The target was a NUDIX domain-containing protein from Nocardia: MATTAEGSNIIIHNSQDQILLFLRDEKPEIPCPGMWALLGGYREPGESPQQCVIREIKEEIGVVLDPETVTHHCTRERHWGLLEHTFKTRLDLDINTITLTEGQRLGWFSEADIASTTLGFEENEMLAEYFEQNRRQ

The starting design was an 88-residue minibinder: PTEEQVQRAISIAKEYGFELIHRSPYYHPRRKKDFLVLVFQHKKQKKWLIWLGIDKAEPAAIDFFAAAPESEAPEIREINRRILEVFA

Predicted starting complex, target first:
Amino acid sequence: MATTAEGSNIIIHNSQDQILLFLRDEKPEIPCPGMWALLGGYREPGESPQQCVIREIKEEIGVVLDPETVTHHCTRERHWGLLEHTFKTRLDLDINTITLTEGQRLGWFSEADIASTTLGFEENEMLAEYFEQNRRQ
Amino acid sequence: PTEEQVQRAISIAKEYGFELIHRSPYYHPRRKKDFLVLVFQHKKQKKWLIWLGIDKAEPAAIDFFAAAPESEAPEIREINRRILEVFA
Repeated sequence: MATTAEGSNIIIHNSQDQILLFLRDEKPEIPCPGMWALLGGYREPGESPQQCVIREIKEEIGVVLDPETVTHHCTRERHWGLLEHTFKTRLDLDINTITLTEGQRLGWFSEADIASTTLGFEENEMLAEYFEQNRRQ
Repeated sequence: PTEEQVQRAISIAKEYGFELIHRSPYYHPRRKKDFLVLVFQHKKQKKWLIWLGIDKAEPAAIDFFAAAPESEAPEIREINRRILEVFA
């Protein structure tokens, strides 16, 4: 049986109803080159899924998320063999002051922007469901 | 990974219509790992891709991603399983 890799990503949702995404590098050695995607990464030994995403955000954009504000959104077993934990948090960031350590740049995406952009890792449908669920609360 | 293992993985992908279109070493700076990367493209459906990252130090723990429709999920899982066995 194939070994399931495990990782975490995060929906960072600002006060202007936008989600933080990053533009992936355009190199042939990585999946989804040149596509916008959620920030995240693979789980390291001994980490919880939440610890993983908090570490990845610190590494990628230098932001230390408050664990009390980072809550679980969903967990999916992706058809390519990834067990994927998606978290969510409400946070305003000034991305013009952030140094992105991997990828081309950060961007804020409204629900409409997401609907008109094919995202990496097949994230569109999950994010559409996130916005729908968020409206019902 | 051995060249024999790599050629076996290429042969498996080819059984399902996926042809090798890119092969290169890749150093992942955040993970501090050296990979051999293979990218495959389906012969008839050019938007269908398989990305395979083989850790040179620990090949049994390959990284696998596929861009293909959900309807192809059983086939994609089978390819993943067979390739994992090559490097186990």

All structures and binding effects described here were computed, and none was measured. The site combined a target loop around E29, I30 and P31, an aromatic patch including H79, W80 and F121, and an acidic cluster of E56, E59, E60 and E102. Each step changed the parent sequence, meaning the best binder so far.

The first step combined R31M, V37I, W51M and E70T. Binder R31 had rested against target Y42, V37 against target E29, and W51 against target I30 and P31, while E70 lay near the similarly charged target E122. Predicted affinity was much lower, and the changes were dropped. No reliable binding pose emerged, perhaps because methionine could not replace the broad tryptophan ring, though no change was isolated.

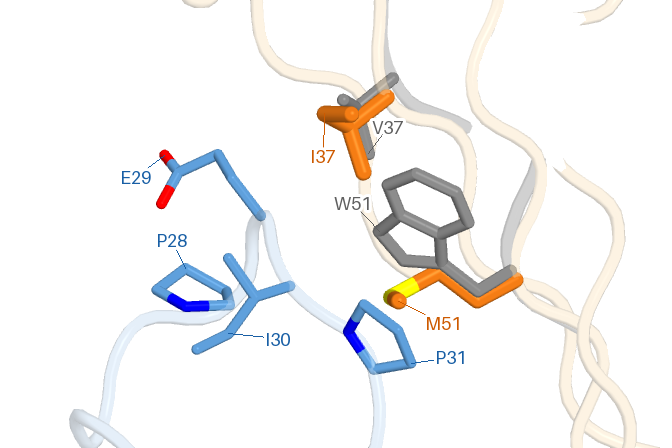
W51M and V37I are overlaid on the parent pose near target P28 to P31, with old side chains gray, new ones orange and target residues blue. The close-ups each come from a single predicted structure, whose polar contacts are dashed; only those that persist from model to model count as bonds in the text.

Next came R81I, at a position in the binder's second helix with no steady target contact. It was predicted to destabilize the complex greatly and was discarded. The binder could no longer be placed with confidence, a result the contacts do not explain.

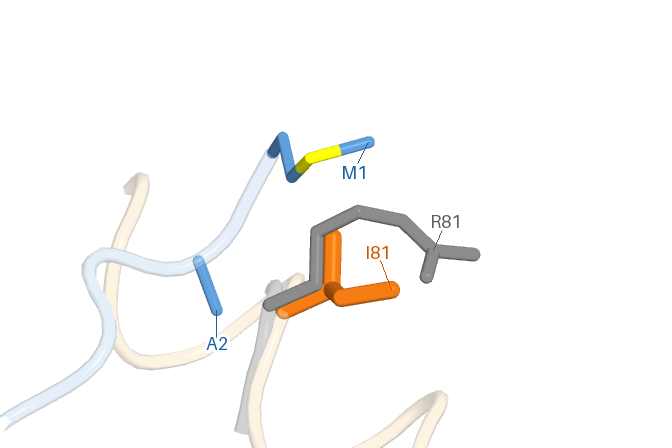
R81I is overlaid on the parent pose near target M1 and A2.

W51N and A66L replaced the tryptophan lying on target I30 and P31 and an alanine that grazed target H79, W80 and E122. The pair was rejected with far lower predicted affinity. Its pose was uncertain, plausibly because a small polar asparagine covers nonpolar surface poorly, although the leucine may also have contributed.

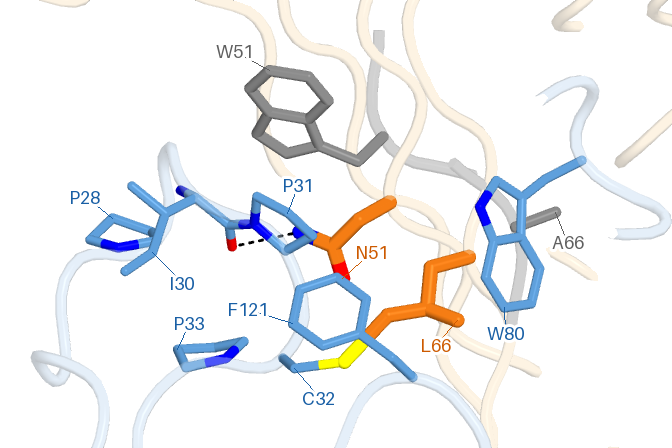
W51N and A66L are shown with target residues including I30, P31 and W80.

V37H changed a valine in the binder's second strand that packed against target E29. Predicted affinity was lower, so valine stayed. Histidine only brushed that glutamate, and binder H22, S24 and Y26 lost contacts with target P28 and E29. The larger ring probably disturbed how the target loop sat on the sheet.

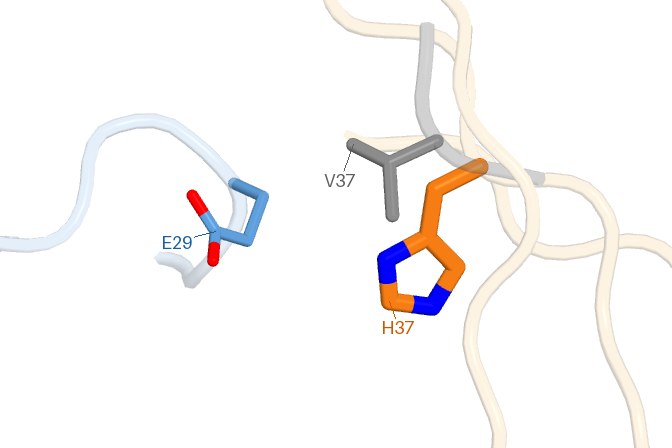
V37H is shown beside target E29.

W51E altered only the third-strand tryptophan that covered target I30 and P31. This change was predicted to destabilize the complex severely and was not kept. No dependable pose remained. Together with the methionine and asparagine variants, this suggests that the target loop needs a broad aromatic face, a common partner for proline rings.

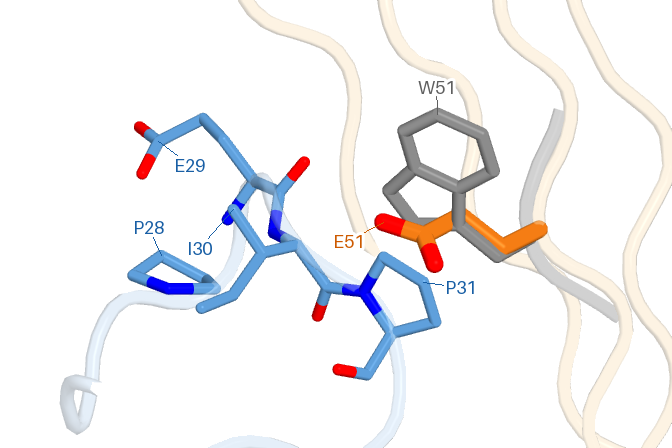
W51E is superimposed on the parent pose beside target P28 to P31.

A68V enlarged a binder loop residue that made a backbone hydrogen bond with target H79. Predicted affinity was higher, and valine entered the parent sequence. The bond persisted and no new contact explained the gain, but a branched side chain may have restricted the loop to a useful shape.

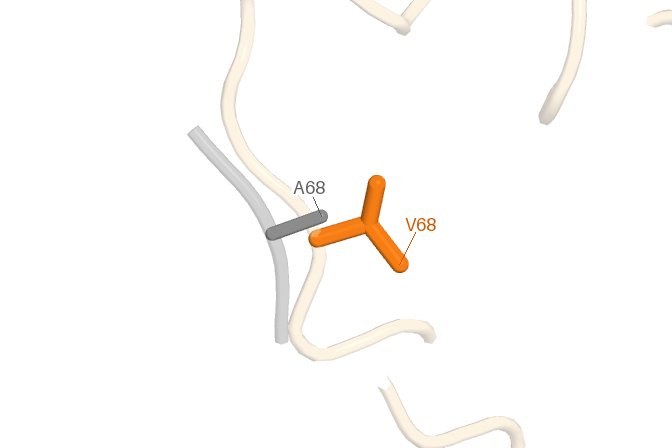
A68V is shown with no target residue close enough to draw.

The following step paired T2S, in a loop without steady target contact, with D63E, where the fourth-strand aspartate touched target Y42. Together they were predicted to stabilize the complex, and both were carried forward. Glutamate kept the tyrosine contact while binder R31 lost it, and binder H28 and R30 gained packing against target E102 and E59, respectively. The longer side chain may have let the binder settle toward the acidic cluster, but neither change was tested alone.

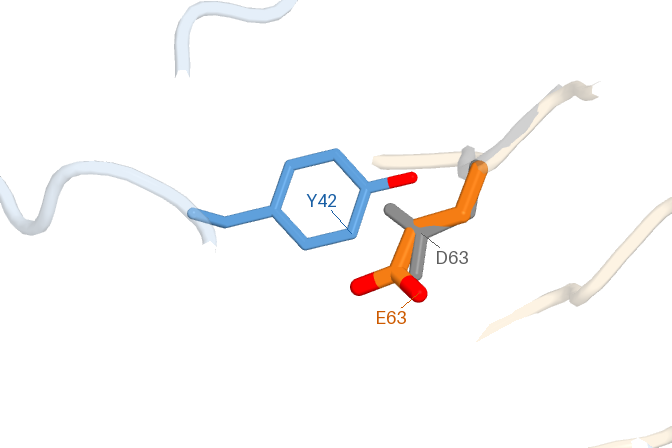
D63E is shown next to target Y42.

F64Y, E70D, L84F and A88L came together. Binder F64, E70 and L84 had touched target W80, H79 and A2, respectively, and A88 had no regular partner. Predicted affinity was much lower, leaving the parent sequence in place. Those contacts survived and L88 grazed target M1, but binder H22 and S24 lost contacts with target E29, as did binder H28 with target E102. Added bulk may have shifted the binder enough to loosen its first strand from the target.

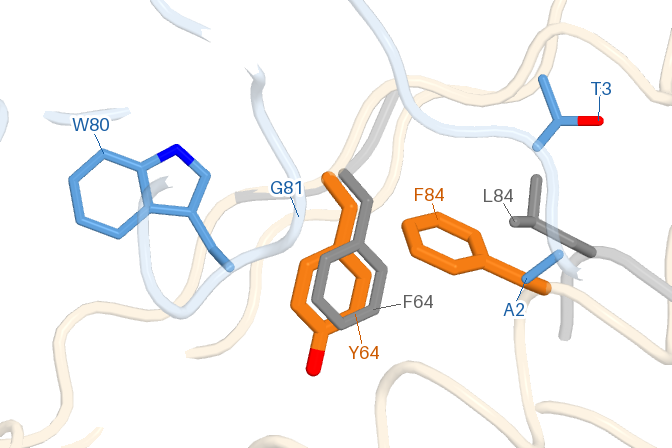
L84F and F64Y appear with target A2, T3, W80 and G81.

E75M replaced a second-helix glutamate that made no lasting target contact. Predicted affinity was essentially unchanged, and glutamate was retained. Methionine found no partner either, suggesting that this position contributed little to the interface.

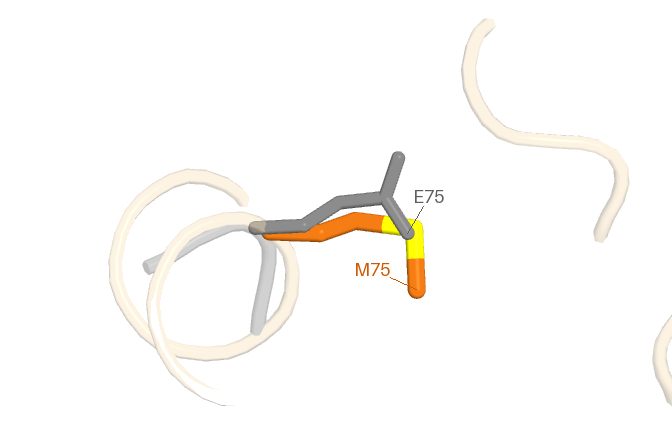
E75M appears without any target residue in drawing range.

Another step introduced R30E, F64L, F65L and L84M. Binder R30 had formed salt bridges with the acidic cluster, F64 had touched target W80, F65 had nestled among target P31, C32, W80 and F121, and L84 had met target A2. The set was predicted to destabilize the complex strongly and was dropped. No trustworthy pose was found. Charge repulsion at position 30 and lost aromatic packing are both plausible causes.

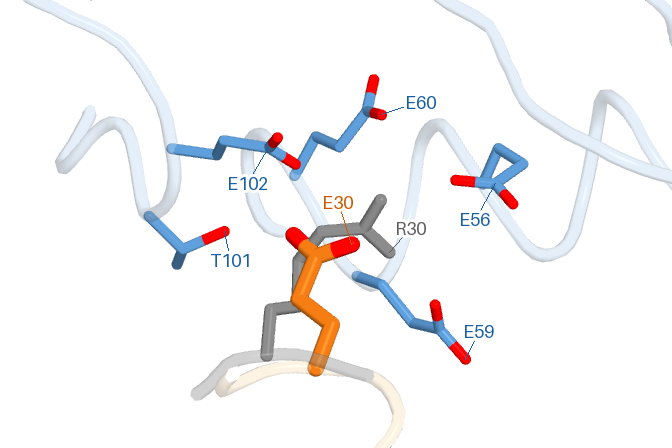
R30E is overlaid on the parent pose among target E56, E59, E60, T101 and E102.

S24Y, Y26Q, R31I and A66L followed. Binder S24 had hydrogen-bonded to target E29, and Y26 had lain along target K27, E29 and I30. Binder R31 had only skimmed target Y42, as had A66 with target H79 and W80. With far lower predicted affinity, the variant was set aside. Its placement was unresolved, possibly because tyrosine crowded the serine's space while glutamine gave up ring packing.

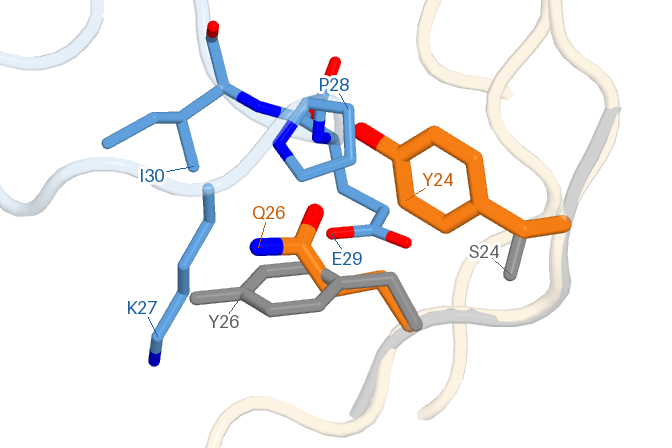
Y26Q and S24Y are laid onto the parent pose beside target K27 to I30.

S24M, F65I, I76L and A88K changed the serine bonded to target E29, the phenylalanine in the aromatic patch, an isoleucine against target W80 and the unengaged terminal alanine. Predicted affinity was much lower, and none was adopted. The binder had no convincing pose. Losing the serine hydroxyl or the phenyl ring could account for this, but their effects were not separated.

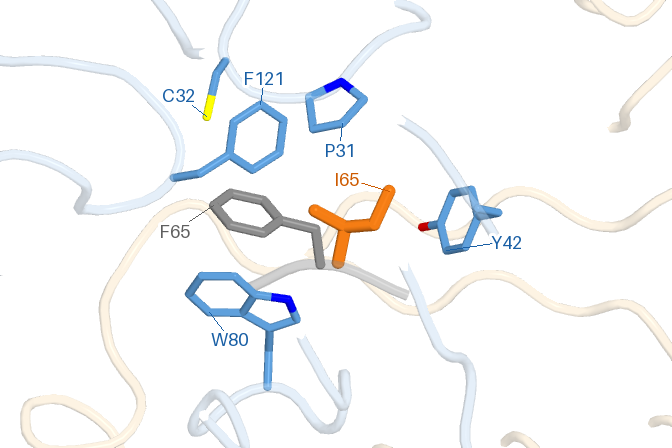
F65I is superimposed on the parent pose with target P31, C32, Y42, W80 and F121.

H28S shortened a first-strand histidine that packed against and hydrogen-bonded to target E102. The complex was predicted to be about as stable as before, and histidine stayed. Serine hardly reached that glutamate. Binder Y26 lost its packing against target K27, and binder V68 lost its bond to target H79, while binder R77 gained one to that residue's backbone. The histidine's bond thus seemed dispensable or compensated.

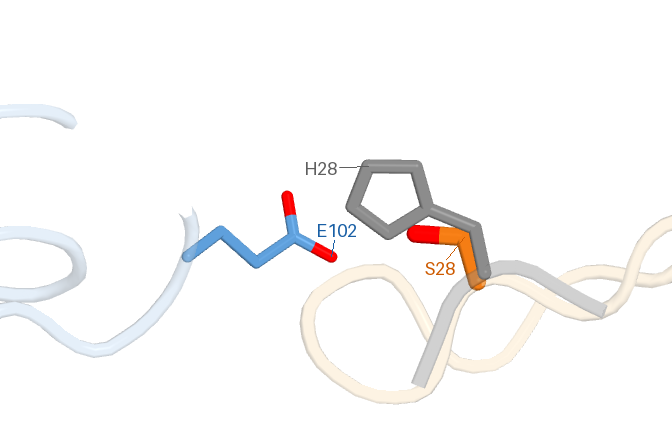
H28S is shown near target E102.

Y26R and H28Y replaced the tyrosine along target K27, E29 and I30 and the histidine bonded to target E102. They were predicted to destabilize the complex greatly and were rejected. Arginine formed salt bridges with target E29 and E102 but approached the positive target K27, and the new tyrosine made only glancing contacts. Binder H22 and S24 lost their hydrogen bonds to target E29. Apparently, new salt bridges could not repay the disruption of an existing network.

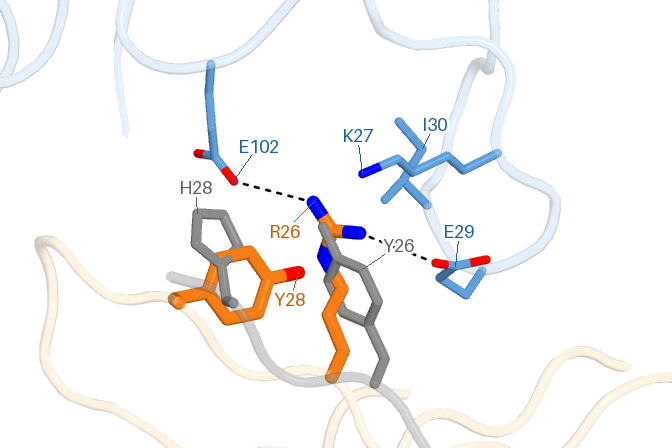
Y26R and H28Y appear with target K27, E29, I30 and E102.

R30H, V37Y, F64L and A88Y altered the arginine in the acidic cluster, the valine on target E29, the phenylalanine on target W80 and the free terminal alanine. Predicted affinity was far lower, so the parent sequence stood. Histidine touched target E59 without the former salt bridges, Y37 only grazed target E29, and hydrogen bonds to that glutamate disappeared. These losses probably outweighed new contacts, including binder L64 with target G81, binder Y88 with target T3 and binder R31 with target E44.

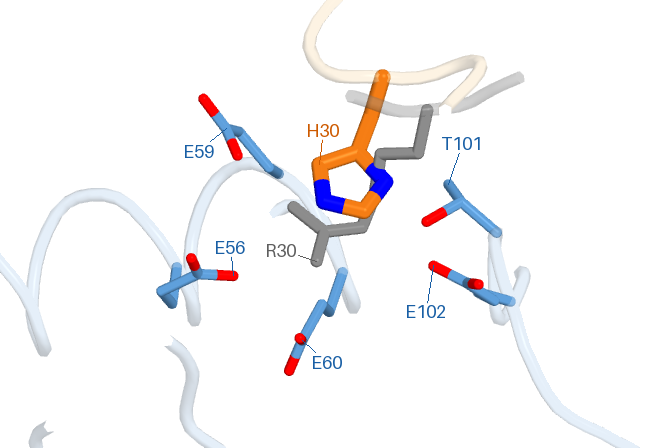
R30H is shown among target E56, E59, E60, T101 and E102.

Y16H, P29K, G53S and I62L all affected positions lacking steady target contacts. The combination had higher predicted affinity and became the parent sequence. The new third-strand serine lightly touched target E29, and binder H22 gained packing against the same residue, while the other new side chains remained unengaged. A closer fit around that glutamate may have helped, but no single change can take the credit.

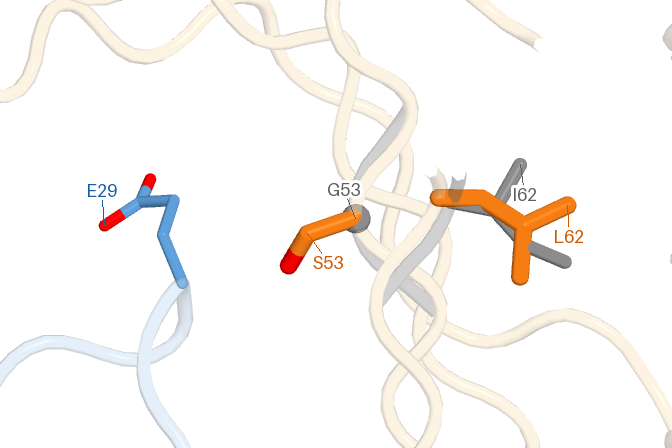
G53S and I62L are shown with target E29.

E63S and A73L replaced the glutamate on target Y42 and a second-helix alanine on target H79. The pair was predicted to destabilize the complex sharply and was discarded. Serine scarcely reached the tyrosine, which binder R31 now packed against, and leucine kept the histidine contact. Binder S24, Y26 and R30 each lost some packing, suggesting that shorter reach at 63 or extra bulk at 73 had shifted the binder.

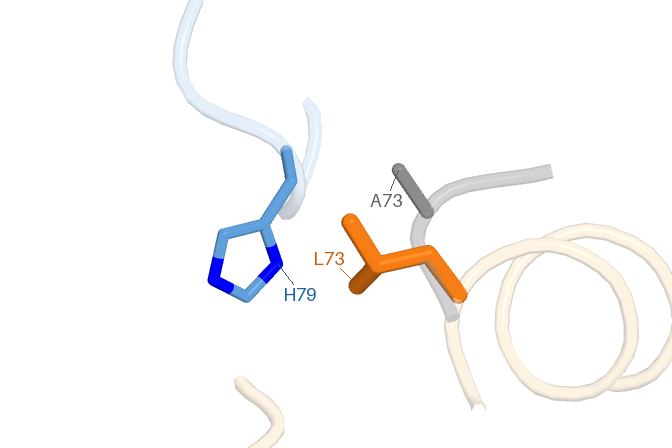
A73L is shown beside target H79.

R30N and P69N changed the loop arginine bridging the acidic cluster and a proline that brushed target H79. Predicted affinity was lower, and neither was kept. Binder N30 hydrogen-bonded to target T101 in place of the salt bridges, N69 had no steady partner, and binder V68 and E70 lost contacts with target H79. Lost positive charge fits every replacement tried at position 30, though each came with other changes.

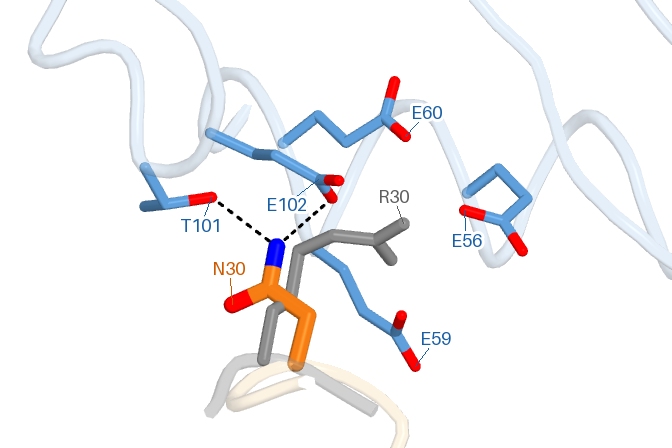
R30N appears with target E56, E59, E60, T101 and E102.

The best design, with much higher predicted affinity than the start and a confidently modelled interface, carried T2S, Y16H, P29K, G53S, I62L, D63E and A68V: PSEEQVQRAISIAKEHGFELIHRSPYYHKRRKKDFLVLVFQHKKQKKWLIWLSIDKAEPAALEFFAAVPESEAPEIREINRRILEVFA

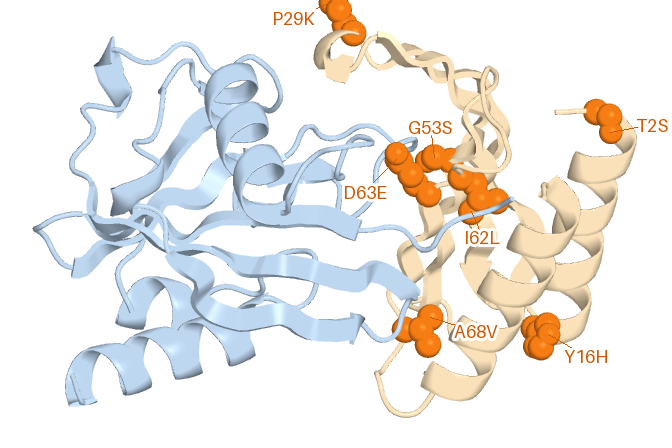
The final complex shows the target in pale blue, the binder in pale orange and side chains that differ from the start as orange spheres.

Against this target, the predictions favor a binder sheet that cradles the loop around target E29, I30 and P31. On the binder, that means a large aromatic W51 and a compact V37, both supported by single changes, alongside an aromatic Y26 and hydrogen bonds from H22 and a small S24. Evidence from combined changes also favors a long, positive R30 for the acidic cluster, phenylalanines at 64 and 65 against target W80, glutamate at 63 against target Y42 and a small residue at 73. Valine was preferred over alanine at binder position 68. The predictions argue against shrinking the central aromatic side chains, removing the charge at 30, replacing binder R81 with isoleucine, or gaining new contacts at the expense of the hydrogen bonds to target E29.